Engineer: The surface our binder covers is a helix and its neighbouring loops on the Peptidase M15A C-terminal domain-containing protein from Microvirus sp.

The target sequence: MLLKPIKKEQITKNFNAVEFYCNDPFRTVPPASFKLNIYYVAIQLQKIRDYLELDLLRINSAYRTKQYNANVGGSSNSNHLTAQAADITQVNYTNDDFYKLILKLVDIGLIPNGEIIKYETFVHYAPEIEVNHLPVLNTSLVYDGFLLRYNSITERQTLKEKPLHLEKLKIRKL

The starting minibinder, 63 residues long: MPTYAEIFEELIRTFGRERAIEILREAFPENPEGAERFARAVIEGNPEEAAAIEAFVERERRR

Predicted structure:
């Protein structure tokens, strides 16, 4: 059966389908069957951008072909392979504070929980992905909701203290 | 992992029912009528039919 690529189209106010194409040299288009995943992710990213009033929320990587994923060292079961994940950057906060803000947005119910991994310069977000294969060692996050299943200790930064920046942001967003 | 029913409900909340159905049909171009049957099952709250169609959607994704 021939795979049907996703058309070039505006999904939300700020996110176009082309931003989800694979970053291989050919900009491989995701199959049509991943359209639902892409729309779901784009909706969550639009909520993040709107609520935090970001000047830019860039998708550094979303859909990956199997070959491209292997080339960049991705896991063989990466959620990028099914267009269920996006690696995102922005310019209004440090990446550490951005990660804390995303966790807060999950906590208040704006966006679904999922796979949320802080890297040095970006955040990896896969909404509603179960991450039950690694224990969470930071017990302070267990009581902030479902985020602790998403913060494995292998490649992630966790909140080391109370979210002081989130409290300040809460005050300012009034 | 979100179910296709959960994704479709999010599409309805974001784009409205008519556009959400259109998106679903476009996601399964080999069987848009099956996609529309799934949409109806979700809208009407028919869990047996929604679950059966979810299996069909997974099968189509693997083709």
């Amino acid at each position: 059966m021939l795979l049907k690529p996703i058309k070039k189209e505006q999904i939300t106010k700020n996110f176009n389908a082309v931003e989800f194409y694979c970053n291989d040299p050919f900009r491989t288009v995701p199959p049509a069957s991943f359209k639902l995943n892409i729309y779901y992710v784009a909706i969550q990213l639009q909520k993040i951008r709107d609520y935090l009033e970001l000047d830019l929320l860039r998708i550094n990587s979303a859909y990956r072909t199997k070959q491209y994923n292997a080339n960049v060292g991705g896991s063989s079961n990466s959620n990028h392979l099914t267009a269920q994940a996006a690696d995102i950057t922005q310019v209004n906060y440090t990446n550490d504070d951005f990660y804390k803000l995303i966790l807060k947005l999950v906590d208040i119910g704006l966006i679904p929980n999922g796979e949320i991994i802080k890297y040095e310069t970006f955040v990896h977000y896969a909404p509603e992905i179960e991450v039950n294969h690694l224990p969470v060692l930071n017990t302070s996050l267990v009581y902030d909701g479902f985020l602790l299943r998403y913060n494995s200790i292998t490649e992630r930064q966790t909140l080391k203290e109370k979210p002081l920046h989130l409290e300040k942001l809460k005050i300012r967003k009034l | 992992m979100p179910t296709y029913a959960e994704i479709f409900e999010e599409l309805i909340r974001t784009f409205g029912r008519e556009r959400a159905i259109e998106i679903l049909r476009e996601a399964f171009p080999e069987n848009p009528e099956g996609a529309e049957r799934f949409a109806r099952a979700v809208i009407e709250g028919n869990p047996e039919e929604a679950a059966a169609i979810e299996a069909f959607v997974e099968r189509e994704r693997r083709r």

Analyst: That target helix presents L36, Y39, Y40 and I43, a largely hydrophobic strip met by the binder's first two helices. The binder's N-terminus lies beside the target loop containing E128. Every structure and outcome here is computed rather than measured.

Engineer: Each trial makes one or more swaps in the baseline, our best binder so far. Does A27->F leave the target bound more firmly?

Analyst: No, far less firmly, by prediction. A27 in helix 2 rests against target L36, and with phenylalanine no reliable binding arrangement emerges. There is probably too little room for a ring.

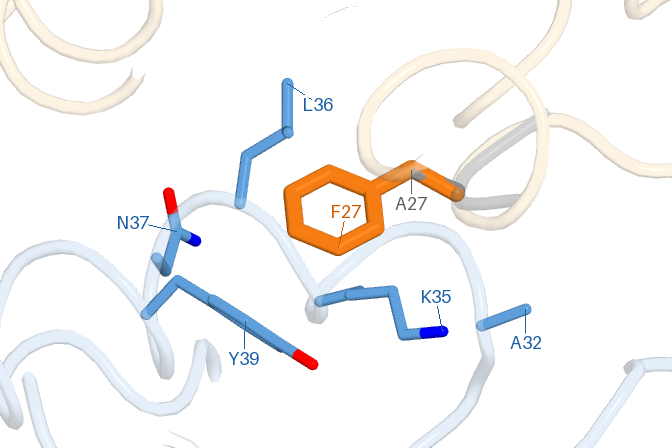
A27->F near target K35, L36 and Y39, with the old side chain gray, the new one orange and target residues blue. Each close-up shows one of several predicted models, with close polar atoms joined by dashes; only those that persist from model to model count as bonds in the text.

Engineer: How would you classify F15->H: affinity-enhancing, affinity-reducing or neutral?

Analyst: Strongly affinity-reducing in the model. F15 in helix 1 nestles among target I11, Y39 and I43, whereas the variant cannot be placed with confidence. Histidine may be too small and polar for that patch.

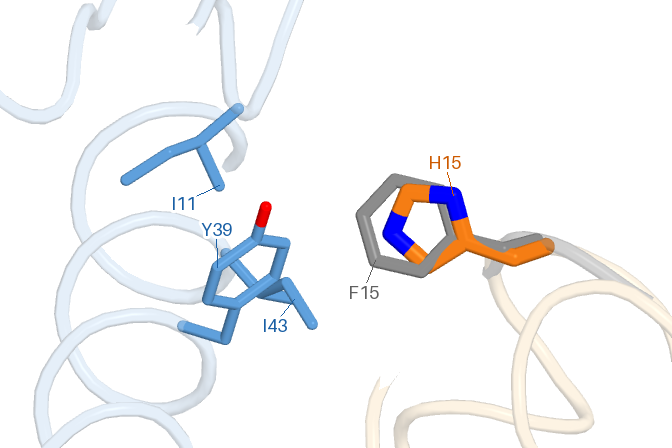
F15->H beside target I11, Y39 and I43.

Engineer: Is L11->I/P29->I deleterious to binding?

Analyst: Yes, it is predicted to be. Binder position 11 trades target Y39 for L36, and loop position 29 loses target K4 and A32. The binder shifts, taking its Y4 and L24 off target L36. Either swap could be responsible.

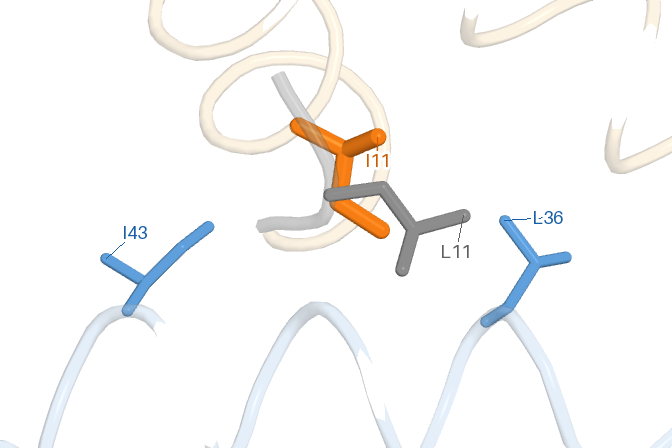
L11->I with target L36 and I43.

Engineer: Is P2->A a gain-of-affinity swap?

Analyst: Yes, predicted affinity improves, making this the baseline. Proline touches target Y40 and E128; alanine keeps Y40 and forms backbone hydrogen bonds with target E128 and E130. Unlike proline, alanine has a backbone NH and no constraining ring, which probably helps the N-terminus pair with that loop.

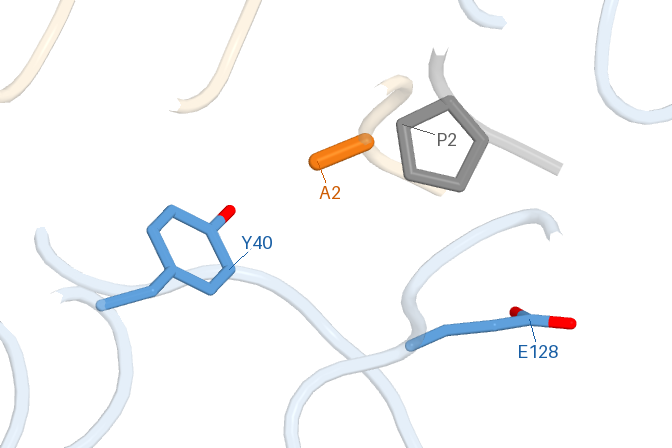
P2->A beside target Y40 and E128.

Engineer: Which word fits binding with L24->I, stronger or weaker?

Analyst: Weaker, as modelled. Leucine in helix 2 sits against target L36, which isoleucine only grazes, and binder I7 loses target L36 and I129. Branching nearer the backbone seems to spoil the fit.

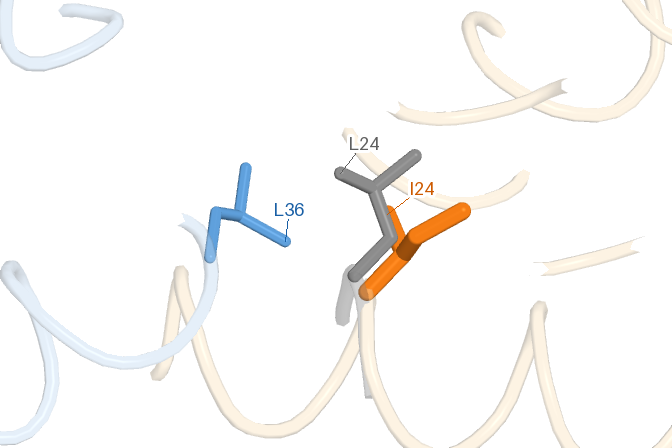
L24->I next to target L36.

Engineer: I'm curious whether Y4->D holds the target more firmly than the baseline does.

Analyst: No, about as firmly in the prediction, so the baseline stays. Y4 in helix 1 touches target L36 and I129 and hydrogen-bonds to target N37. Aspartate bonds to target H133 instead, while binder F28 reaches target L137. The new contacts may offset the lost ones.

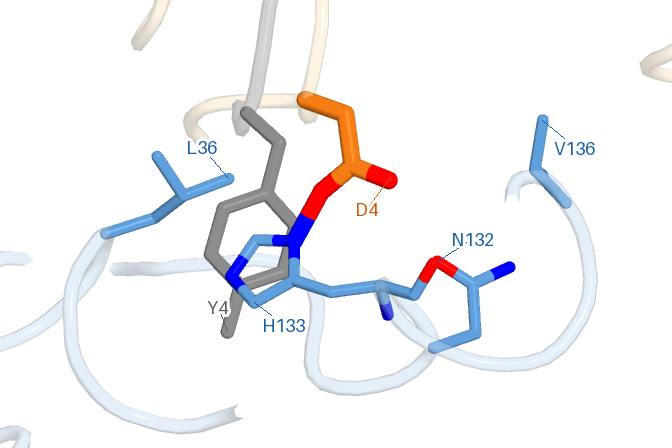
Y4->D with target L36, N132 and H133.

Engineer: Does L11->R/A41->L enhance affinity, reduce it or neither?

Analyst: It sharply reduces computed affinity, leaving no dependable complex. Binder L11 lies against target Y39, while A41 in helix 3 has no stable target contact. Burying a charge could be costly, but so could crowding the binder's fold.

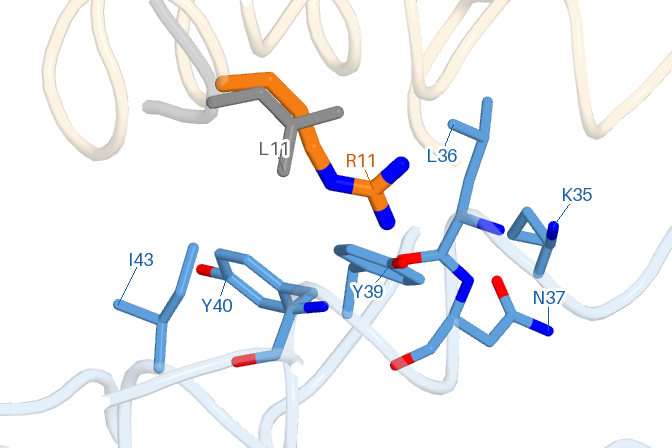
L11->R near target L36, Y39, Y40 and I43.

Engineer: Does A2->P/R19->A harm binding?

Analyst: Yes, predicted binding suffers. Proline gives up the backbone bonds to target E128 and E130, consistent with the earlier comparison at this position. Removing R19 from helix 2 also costs a salt bridge to target E9 and a hydrogen bond to target Y39, though its share of the harm is unknown.

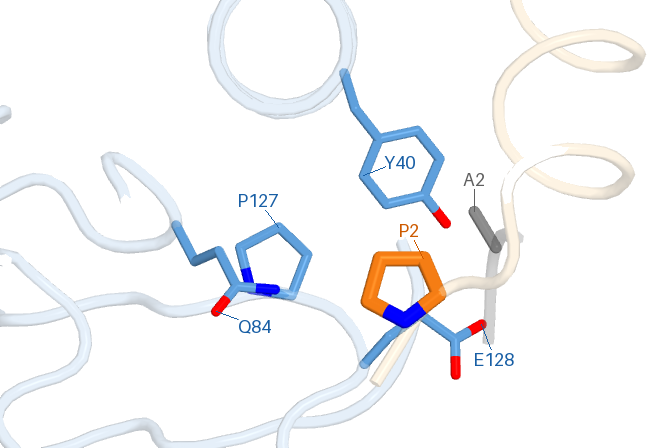
A2->P with target Y40, Q84 and E128.

Engineer: Does Y4->L/A27->E gain affinity?

Analyst: No, expected affinity falls steeply, and the binder has no convincing placement. Leucine cannot make tyrosine's hydrogen bond to target N37, and glutamate brings bulk and charge beside target L36. Position 4 has tolerated a change, so I suspect position 27, without proof.

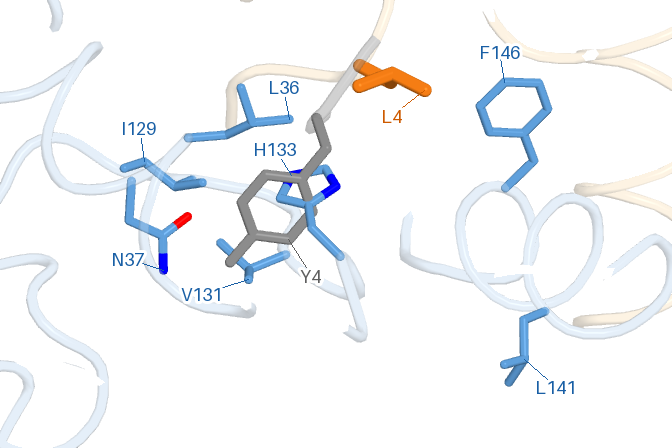
Y4->L near target L36, N37 and I129.

Engineer: Stronger or weaker with A2->P/I7->L?

Analyst: Much weaker by prediction, with no trustworthy arrangement to inspect. Proline is already disfavored here. Reshaping I7, which meets target L36, Y40 and I129 from helix 1, may compound the loss.

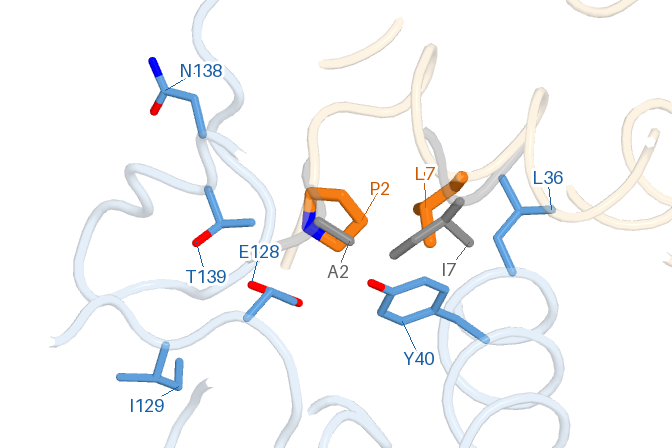
A2->P/I7->L with target L36, Y40, E128 and I129.

Engineer: Would P29->L/R61->T tighten the hold on the target?

Analyst: No, the modelled hold is far looser, and the binder's position becomes uncertain. Binder P29 touches target A32, while R61 in helix 4 has no lasting contact in this baseline. Proline's rigidity may support its loop, but the effects cannot be separated.

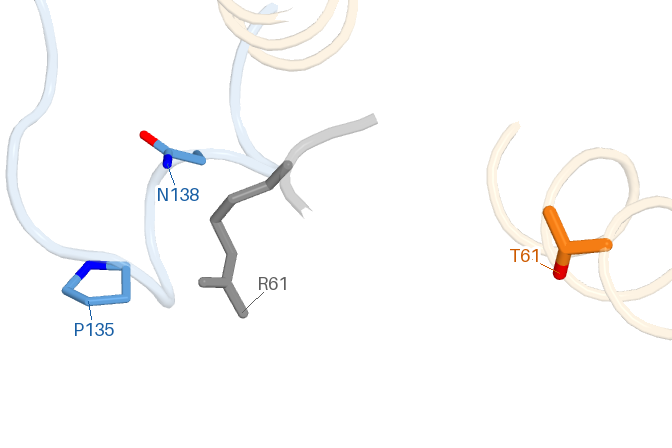
R61->T with target P135 and N138.

Engineer: Classify E10->R for me: enhancing, reducing or neutral?

Analyst: Affinity-reducing, as predicted. E10 in helix 1 touches target Y40 and I43, hydrogen-bonds to target Q44 and forms a salt bridge with target K47. Arginine keeps only the I43 contact and brings positive charge near that lysine, so repulsion is a plausible cause.

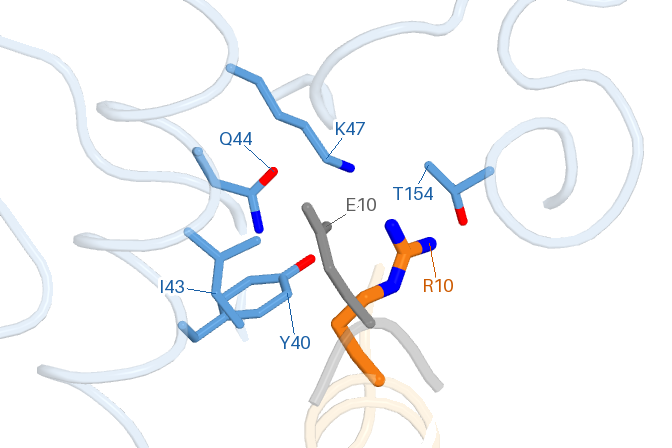
E10->R among target Y40, I43, Q44 and K47.

Engineer: Is R61->Q/R63->K deleterious?

Analyst: No, it is computed to be advantageous and becomes the baseline. Neither of these C-terminal positions engages the target consistently, before or after. The binder shifts and its I7 leaves target L36, but the contacts do not explain the gain.

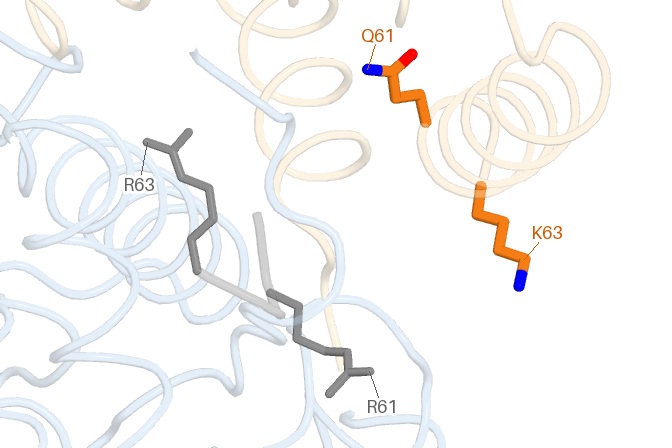
R61->Q/R63->K, with no target residue close enough to be drawn.

Engineer: Does affinity rise with E10->I/F15->Y?

Analyst: Yes, predicted affinity rises greatly, and both swaps enter the baseline. Isoleucine keeps target Y40 while giving up target I43, Q44 and K47, so the salt bridge appears dispensable. Tyrosine loses target I43, stays against target I11 and Y39, and adds a hydrogen bond to the backbone of that I11. Binder F38 also reaches target L36. A ring with a satisfied hydroxyl plausibly suits this patch, but neither swap can be credited alone.

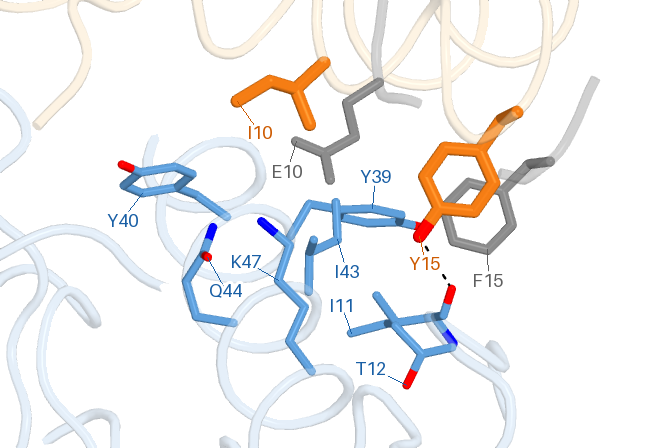
E10->I/F15->Y with target I11, Y39, Y40 and K47.

Engineer: Pick the word for A2->P/A27->E: stronger or weaker?

Analyst: Far weaker in the model, with no credible complex. In the baseline, binder A2 and A27 make backbone hydrogen bonds to target E128 and S33 respectively. Proline and the bulkier glutamate could each disrupt such a close approach.

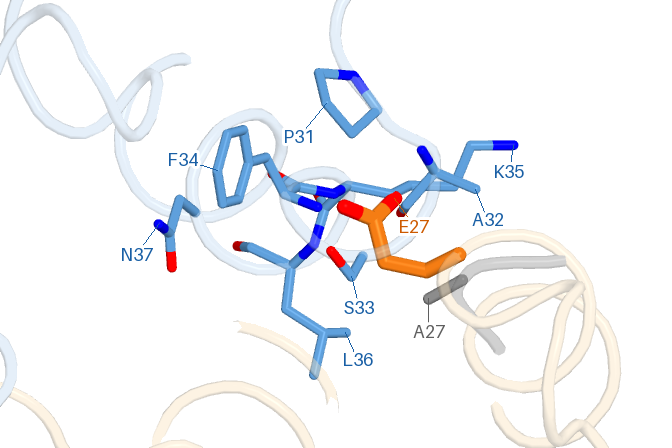
A27->E near target A32, S33 and L36.

Engineer: I wonder whether F28->Q leaves the target more firmly bound.

Analyst: No, much less firmly, by prediction. This loop phenylalanine leans on target S33 and L36; glutamine merely brushes target V136. Binder A27 and Q61 lose their bonds to target S33, and binder F38 leaves target L36. The ring probably braces this whole region.

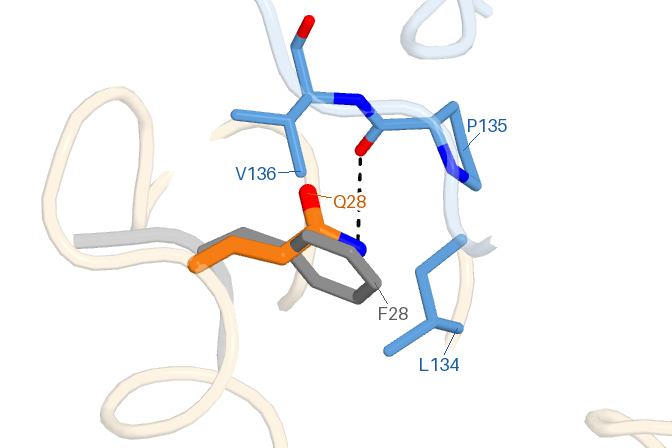
F28->Q with target L134, P135 and V136.

Engineer: Is M1->D/A27->L affinity-enhancing, affinity-reducing or neutral?

Analyst: Heavily affinity-reducing as computed, without a reliable placement. Binder M1 lies against target E128 and E130, which could repel aspartate. Leucine at position 27 may crowd the backbone bond to target S33. Either or both could matter.

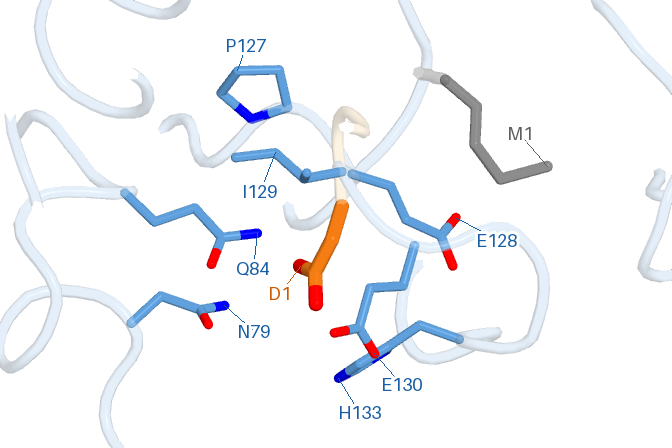
M1->D near target E128, I129 and E130.

Engineer: Is E6->V/E60->D detrimental to binding?

Analyst: Yes, severely so in the prediction. E6 in helix 1 has no regular target partner, whereas valine meets target I129, V131 and L134. Binder position 60 loses a faint touch on target S33. Meanwhile binder M1 leaves target E128 and E130, and binder A2 leaves target Y40. The new packing may come at the N-terminus's expense, though neither swap is isolated.

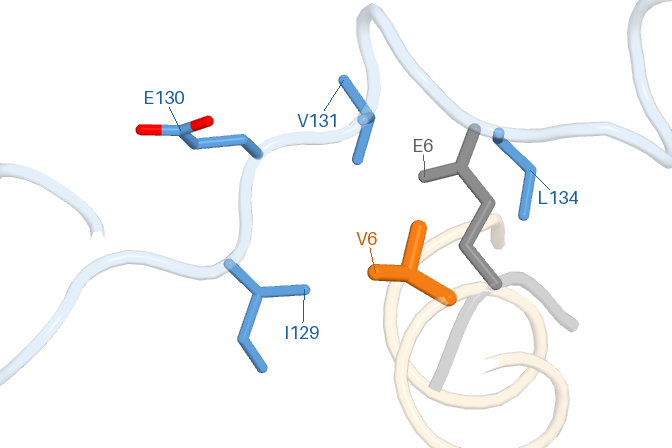
E6->V beside target I129, V131 and L134.

Engineer: Is Y15->F/Q61->A a gain in affinity?

Analyst: No, a large predicted loss. Phenylalanine regains target I43 but lacks the hydroxyl that bonds to target I11. In this baseline, binder Q61 touches target S33 and F34 and hydrogen-bonds to the target's S33 backbone and N37; alanine scarcely reaches S33. Binder F28 and F38 also leave target L36. Losing polar anchors at both sites may contribute.

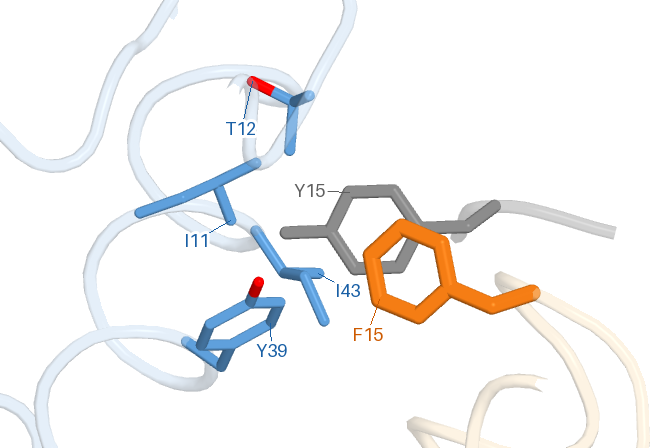
Y15->F with target I11, Y39 and I43.

Engineer: Which design comes out best overall?

Analyst: The one carrying P2->A/E10->I/F15->Y/R61->Q/R63->K. It is predicted to bind far better than the start, with a confidently modelled interface.

Its sequence: MATYAEIFEILIRTYGRERAIEILREAFPENPEGAERFARAVIEGNPEEAAAIEAFVEREQRK

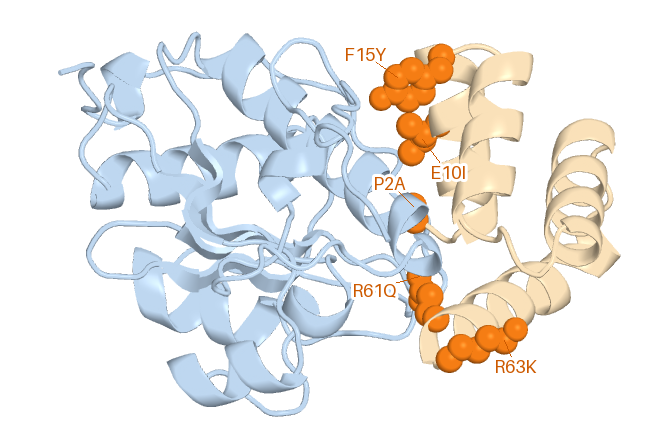
The whole final complex, with the target pale blue, the binder pale orange and side chains that differ from the start as orange spheres.

Engineer: So what does this target want from a binder?

Analyst: The predictions favor well-fitted hydrophobic cover for its helix: binder L24, F28 and F38 on target L36, binder L11 and I23 on target Y39, and binder I7 and I10 on target Y40. Single swaps support leucine at binder position 24 and a hydrophobic ring at 28, while position 4 is more forgiving.

Around that core, they favor hydrogen bonds to the target's backbone: from binder A2 to target E128, from binder Y15 to target I11, and from the binder's small A27 and polar Q61 to target S33. The evidence for binder I10, Y15 and Q61 comes from paired swaps.

In the binder, they disfavor proline at 2, arginine at 10, histidine at 15 and larger side chains at 27. Extra hydrophobic contacts are no assurance of better predicted binding when existing ones are displaced.